# Fitting a minibinder to the helical face of a response regulator

The surface we are looking at lies mostly along one helix of a response regulator from Alphaproteobacteria. It begins with a glutamate in a loop, runs through a largely hydrophobic stretch, and ends in a pair of acidic side chains. A minibinder of 71 residues covered it with two helices of its own.

The target sequence: MARVLVVEDEFVIALNASMLLEDEGMLVDTAYDGAEALEMIVSNPPSLIVTDYMMPVMDGLELITALRRQGWRGPIILATAISEDRLPSNYKGGHDAYISKPYMAGDFVSLVKELLARAGQ

The starting binder: SKKMRKKLIKLIKEALERVIEKYAPDGKSKIVLISDEDGKNIKILRKAGGKNAKIIEYLVNLLIEMLERLK

The predicted pose of the binder on its target:
Amino acid sequence: MARVLVVEDEFVIALNASMLLEDEGMLVDTAYDGAEALEMIVSNPPSLIVTDYMMPVMDGLELITALRRQGWRGPIILATAISEDRLPSNYKGGHDAYISKPYMAGDFVSLVKELLARAGQ
Amino acid sequence: SKKMRKKLIKLIKEALERVIEKYAPDGKSKIVLISDEDGKNIKILRKAGGKNAKIIEYLVNLLIEMLERLK
Repeated sequence: MARVLVVEDEFVIALNASMLLEDEGMLVDTAYDGAEALEMIVSNPPSLIVTDYMMPVMDGLELITALRRQGWRGPIILATAISEDRLPSNYKGGHDAYISKPYMAGDFVSLVKELLARAGQ
Repeated sequence: SKKMRKKLIKLIKEALERVIEKYAPDGKSKIVLISDEDGKNIKILRKAGGKNAKIIEYLVNLLIEMLERLK
């Protein structure tokens, strides 16, 4: 059973994401900033991470960068209202997929399932 | 299960309270939760106003969709 970590500081959006994925039979944990996410990933590595960009304490790009530097190789979805072409130029692109917020439930679920399937091969 | 459904309804109610506190403190948005005693018939009625109307509308729509999925 796949375990997904949702990293999102807006409670309603995190709850919605969790319900969508749990309805598909996934286990979901939630972190509300990148620092909390790092602690959770170290103690219990997920099968996939969905992270926002703009979060307090540690943002999603800092989180992605830290994970890749530490050798974590699982799939990462960047889910943000910021257009991909507007991400900082010094960000080296450690995410495996991007989805813009607001997203349609079907698009979100399909993307998560696609990346999980590729990782489980 | 009924236990899981009651837990999710409680979380949705808490989420709505957070939206009101964060985005609608000025009273320009009218957001009303209506539920029966067993929590099976929950409605959120809203009239979003003020500077945060767009974000309130988005977040409340998500809450409504979550409630619809519990039916």

All the structures and outcomes here were computed, and none was measured at the bench. Each variant was made from the best design so far, which I will call the template, and compared with it.

At the start, the binder's first helix laid L8 against target M19, L11 against target L15, and A15 and R18 against target F11, while K22 and Y23 met target E10. From the second helix, Y58, L59, L62 and L63 gathered around target V12 and I13. Farther along, binder M66, R69 and L70 covered the stretch from target L15 to L20.

## An outer loop and the hydrophobic centre

We begin with K40R, which left predicted affinity about the same. This binder loop position had no lasting contact with the target as either lysine or arginine, and the change preserved its charge. The starting design remained the template.

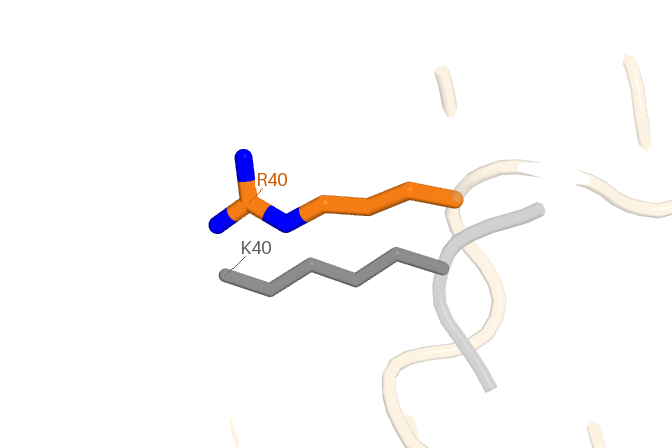
K40R, with the old side chain in gray and the new one in orange; target residues, blue in the close-ups, are too distant to appear here. In every panel, a dashed line is a polar contact in that particular model; the description keeps to bonds found in a majority of the models.

L59I, in the second helix, was predicted to bind far worse. The leucine had rested against target E10, V12 and I13, whereas the variant could not be placed on the target with confidence. Isoleucine is just as hydrophobic but branches closer to the backbone, so I would infer that shape mattered here.

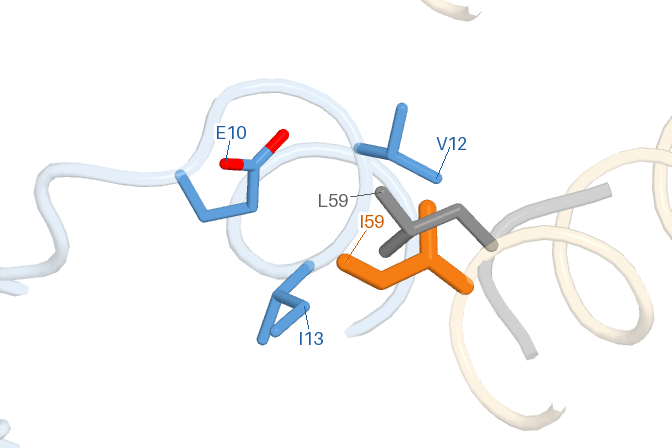
L59I beside target E10, V12 and I13.

## The first helix and the acidic ends of the site

M4R and R18Y together were expected to enhance affinity. Methionine 4 had made no regular contact, but arginine formed salt bridges with target E22 and D23. Farther down the first helix, tyrosine 18 kept the old arginine's contact with target F11, added V12, and lay against E10 with a hydrogen bond. Either change could have supplied the gain, and both entered the template.

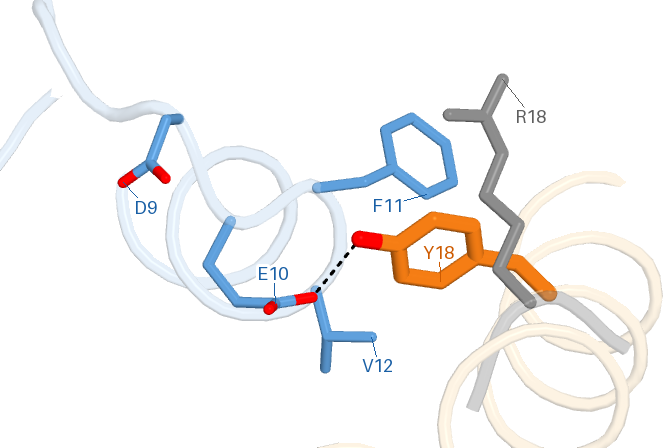
R18Y with target D9, E10, F11 and V12.

With K7R and L8R, predicted affinity increased. Arginine 7 reached target E22, where lysine had found no stable partner. Arginine 8 still leaned on target M19, as leucine had, and also paired with E22 and D23. Arginine plausibly suits this boundary because it carries a charged tip on a hydrocarbon stem. Binder Y18 lost target V12 and binder L70 slipped from target M19, but the pair was carried forward.

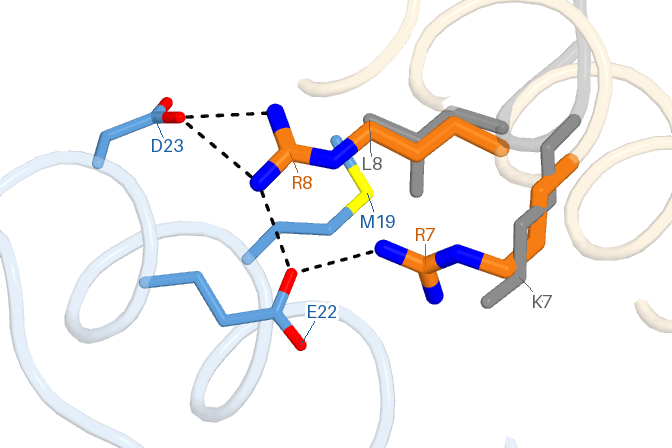
L8R and K7R facing target M19, E22 and D23.

I20K made no appreciable difference to predicted binding and was not kept. Neither side chain at this first-helix position engaged the target, so the added charge presumably had little to act on.

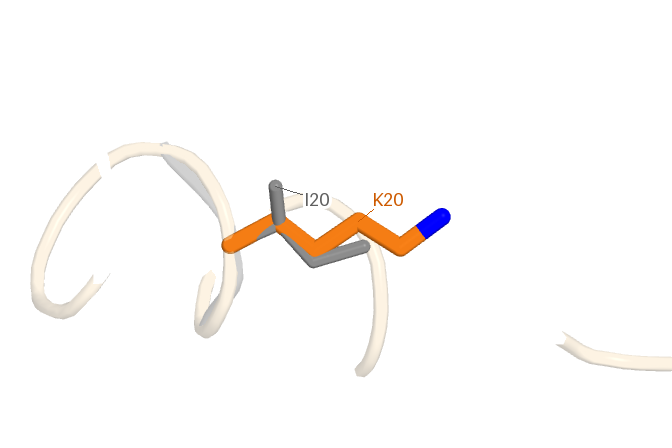
I20K, with no target residue near enough to be drawn.

## Around target E10, F11 and M19

The variant carrying L11M and L59K was predicted to bind far worse. Methionine 11 preserved the contact with target L15. Lysine 59 made a salt bridge to target E10 and stayed on V12, but gave up I13. Binder L62 also lost target I13, and binder Y18 let go of target E10, although binder I12 picked up target M19. Perhaps the charge unsettled the hydrophobic centre, but the methionine may share the blame.

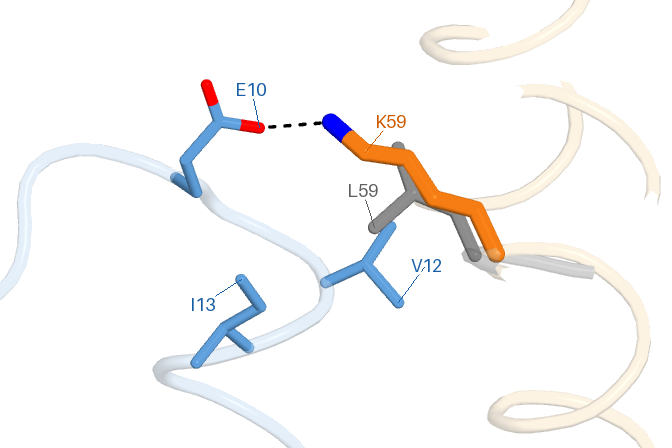
L59K alongside target E10, V12 and I13.

Combining Y18R with L59I was expected to reduce affinity. Back as arginine, position 18 touched target F11 but no longer E10, while isoleucine 59 held target E10 and V12 without reaching I13. New contacts from binder E14 to target F11 and binder L62 to target N16 apparently did not compensate. Given its earlier result alone, I suspect the isoleucine.

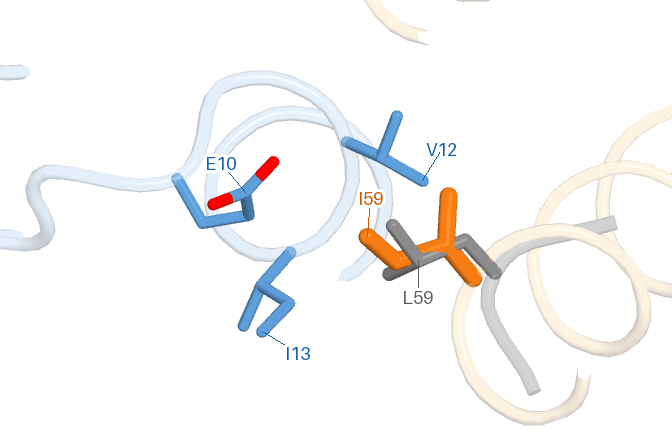
L59I in this variant, with target E10, V12 and I13.

R8M with Y18E left predicted affinity essentially level. Methionine 8 traded the salt bridges for a hydrophobic seat on target L15 and M19, and binder L70 returned to M19. Glutamate 18 stayed against target F11 but replaced the hydrogen bond to E10 with a nearby like charge. Either the losses were cheap or the new packing offset them. The template stood.

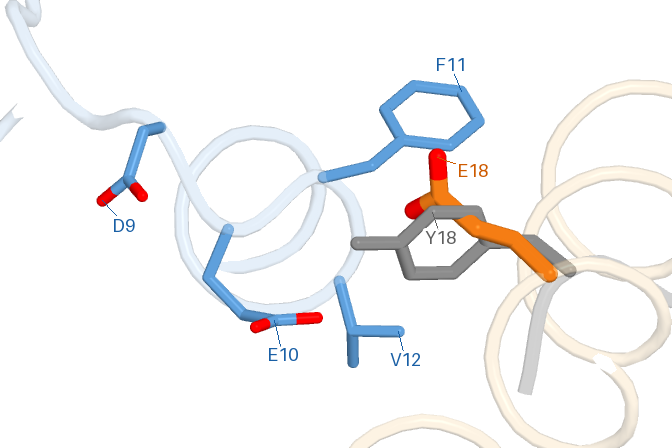
Y18E near target D9, E10, F11 and V12.

Predicted affinity decreased sharply with A15E and Y23F. The small alanine against target F11 became a charged glutamate against F11 and V12, both hydrophobic. Phenylalanine 23, lacking the tyrosine hydroxyl, lost the hydrogen bond and its hold on target E10. Farther off, binder R4 and R8 lost target D23 and binder R7 lost target E22, while binder L11 and L70 gained hydrophobic contacts. The cost may have come from burying a charge, removing the hydroxyl, or both.

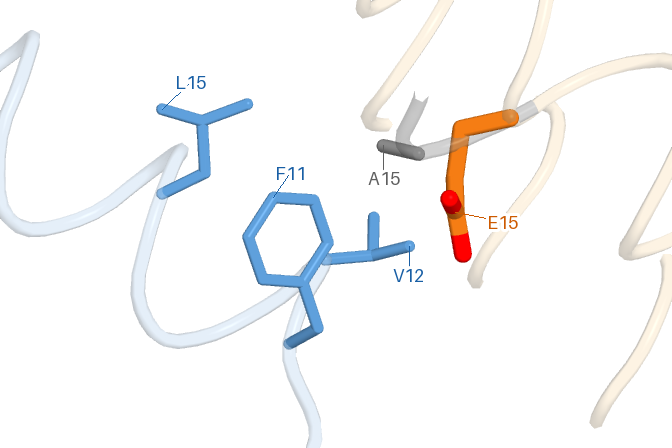
A15E among target F11, V12 and L15.

R8V and Y18W were expected to hurt binding. Valine 8 retained target M19 but could not pair with E22 or D23, and tryptophan 18 covered target E10 and F11 without the hydrogen bond. Remember that the same polar links had vanished harmlessly with R8M and Y18E. Valine's poor fit to a helix or tryptophan's bulk therefore seems a likelier cause.

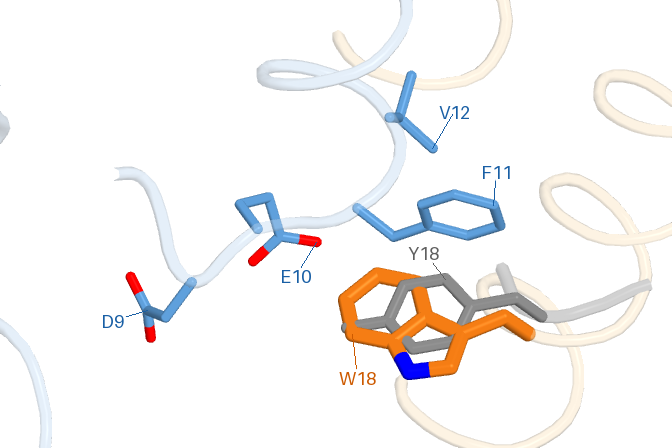
Y18W with target D9, E10, F11 and V12.

For R8E with L59I, predicted affinity decreased greatly. Glutamate 8 still touched target M19, but now presented a negative charge to E22 and D23. Isoleucine 59 again missed target I13, and binder Y18 lay less closely against target E10. Repulsion is plausible, though L59I had been very costly by itself in the starting design.

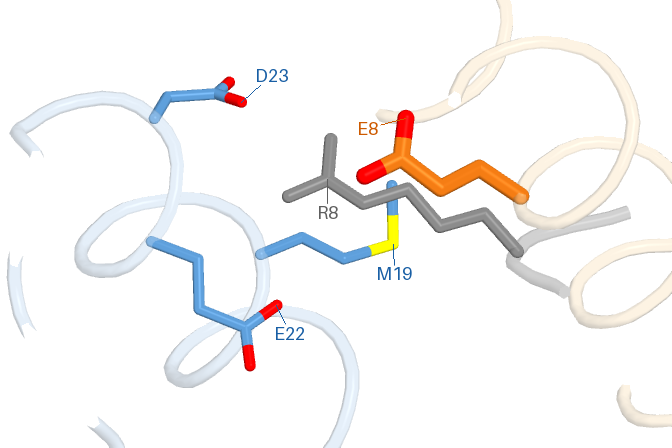
R8E opposite target M19, E22 and D23.

## A strand outside the interface

R46Y, in the binder's second strand, was predicted to bind better. Neither the arginine nor the tyrosine made sustained contact with the target, so the contacts do not explain this result. Y46 joined R4, R7, R8 and Y18 in the template.

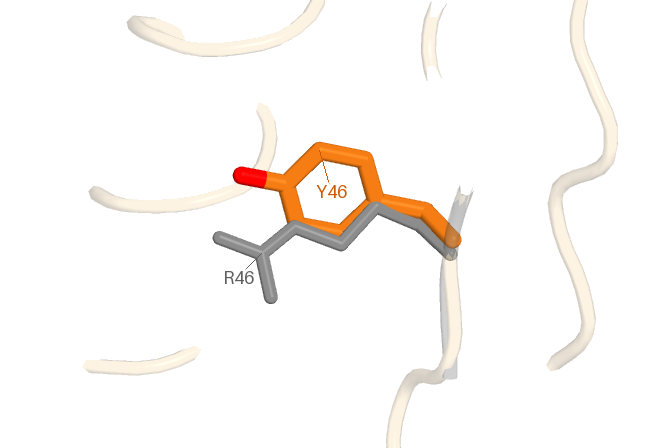
R46Y, with no target residue within drawing distance.

## Along the target helix, from E10 to D23

L11F together with L62V was expected to reduce affinity. Phenylalanine 11 remained on target L15, while the shorter valine 62 kept target V12 and exchanged I13 for the polar N16. Binder R7 lost its salt bridge to target E22, and binder Y18 eased away from target E10. The original leucines probably fitted better, though we cannot tell which mattered more.

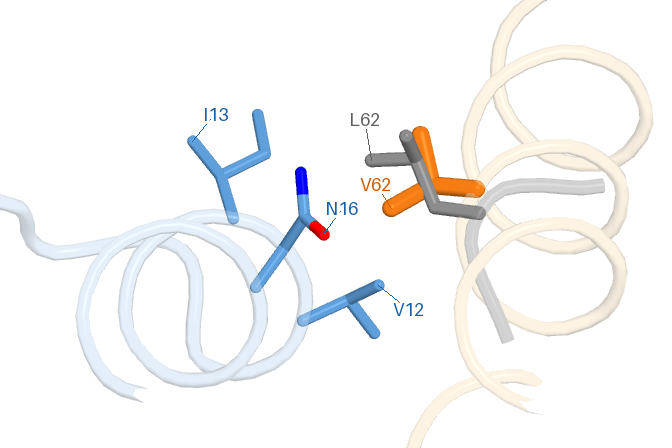
L62V beside target V12, I13 and N16.

The variant with L11A and V19P was predicted to bind much worse. Alanine 11 still met target L15, and proline 19 only grazed target V12, as valine had. Binder R4 even gained a hydrogen bond to the backbone of target E22, and binder K22 a salt bridge to target E10. The contacts thus explain little. Proline may have distorted the first helix, or alanine may have covered too little surface.

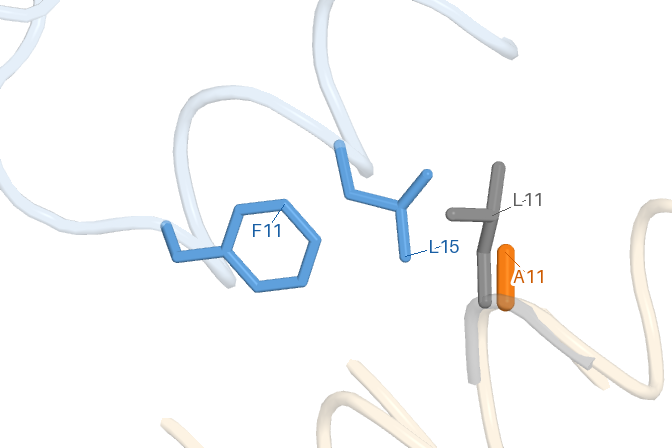
L11A next to target F11 and L15.

Y18E on its own was expected neither to help nor to hurt, and the template kept its tyrosine. Glutamate held on to target F11 but lost the hydrogen bond to E10 and sat close to its charge. Meanwhile binder K22 paired with target E10, possibly in compensation. The tyrosine's hydrogen bond therefore looked dispensable.

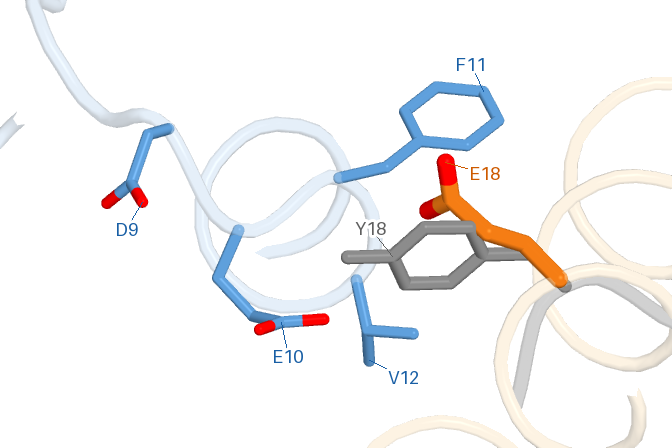
Y18E as a single change, with target D9, E10, F11 and V12.

R8K and L59K brought a large decrease in predicted affinity. In the template, arginine 8 had engaged target M19, E22 and D23, and leucine 59 target E10, V12 and I13. No reliable arrangement emerged for the variant, so its contacts are unknown. Since R8K preserved the charge and L59K had already featured in a large loss, position 59 is my stronger suspect.

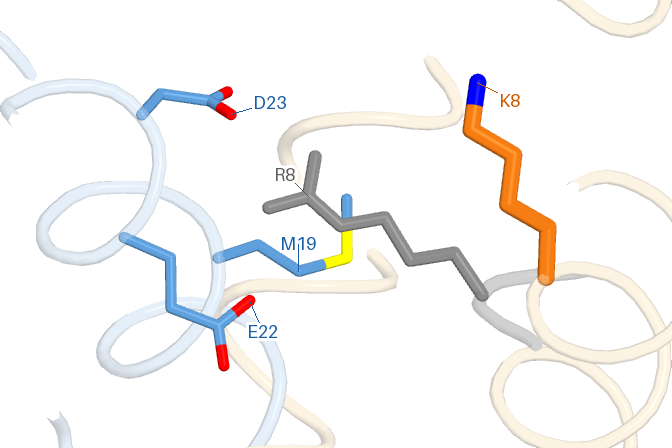
R8K near target M19, E22 and D23, with the variant laid onto the earlier design's pose.

V19M with Y23A was expected to hurt binding severely. Methionine 19 settled against target V12, which valine had only brushed, but alanine 23 could not reach target E10, and binder Y18 came off target F11. Both variants that removed Y23 thus fared very poorly, suggesting that its hydrogen bond mattered, although neither changed it alone.

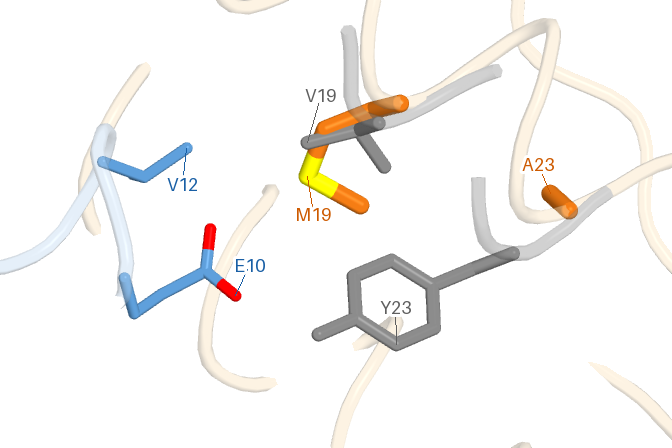
V19M and Y23A with target E10 and V12.

Predicted affinity also decreased steeply with L62F and L70D. The larger phenylalanine 62 kept target V12 but shifted from I13 to N16, and binder Y58 lost target I13 as well. In the binder's terminal loop, aspartate 70 gave up leucine's faint touch on target M19. Uncovering I13 may have been the problem, as might adding an acid toward the acidic end of the site.

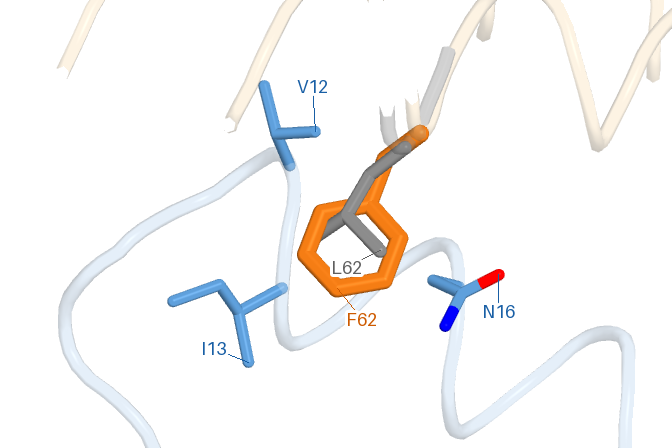
L62F beside target V12, I13 and N16.

Y18P with R69W was predicted to bind worse. Proline 18 abandoned target E10 and F11. In the second helix, tryptophan 69 stayed on target L20 and hydrogen-bonded to D23, where arginine had bonded to N16. Binder K22 and L70 regained target E10 and M19, respectively. A proline within the first helix is a plausible cause, but its effect cannot be separated from the tryptophan's.

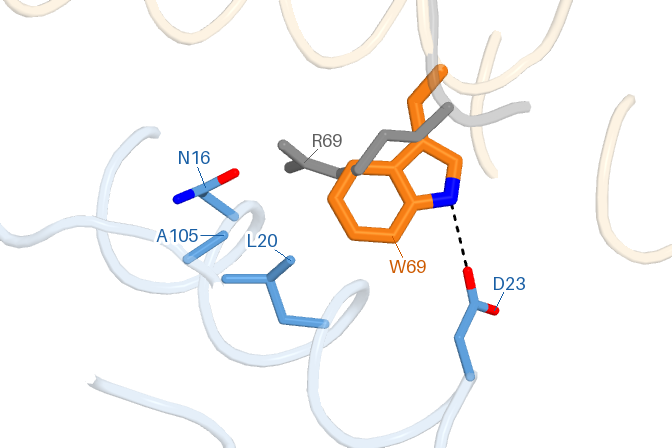
R69W with target N16, L20, D23 and A105.

## The whole interface

The best design was the template carrying M4R, K7R, L8R, R18Y and R46Y. It was predicted to bind far better than the start, and its interface was modelled with confidence.

Its sequence: SKKRRKRRIKLIKEALEYVIEKYAPDGKSKIVLISDEDGKNIKILYKAGGKNAKIIEYLVNLLIEMLERLK

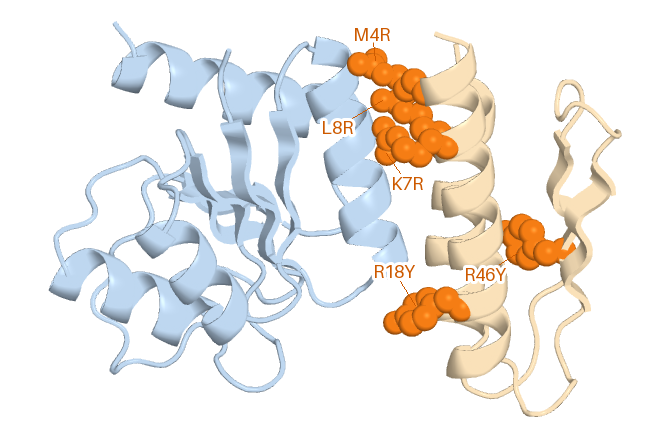
The final complex, with the target in pale blue, the binder in pale orange and the side chains that differ from the start as orange spheres.

So what does this target want from a binder? At the centre, the predictions favored leucines at binder positions 59 and 62, covering target V12 and I13, flanked by the untested Y58, L63 and M66. Every variant that altered either leucine was predicted to bind worse, and wherever contacts could be read, the replacement had lost target I13. Only L59I was tried alone. Nearby, the favored design kept leucine 11 on target L15 and a small alanine 15 on target F11.

At the ends of the site, the predictions favored arginines at binder positions 4, 7 and 8, facing target E22 and D23, and a tyrosine at 23 to hydrogen-bond with target E10. There was some latitude: binder position 8 seemed to accept methionine, and position 18 did about as well against target F11 with glutamate as with tyrosine. Tyrosine 46 was favored for reasons the interface did not reveal.

The things to avoid, inferred mostly from paired changes, were charges at binder positions 15 and 59, acids facing target E22 and D23, prolines within the first helix, and even modest reshaping of the central leucines.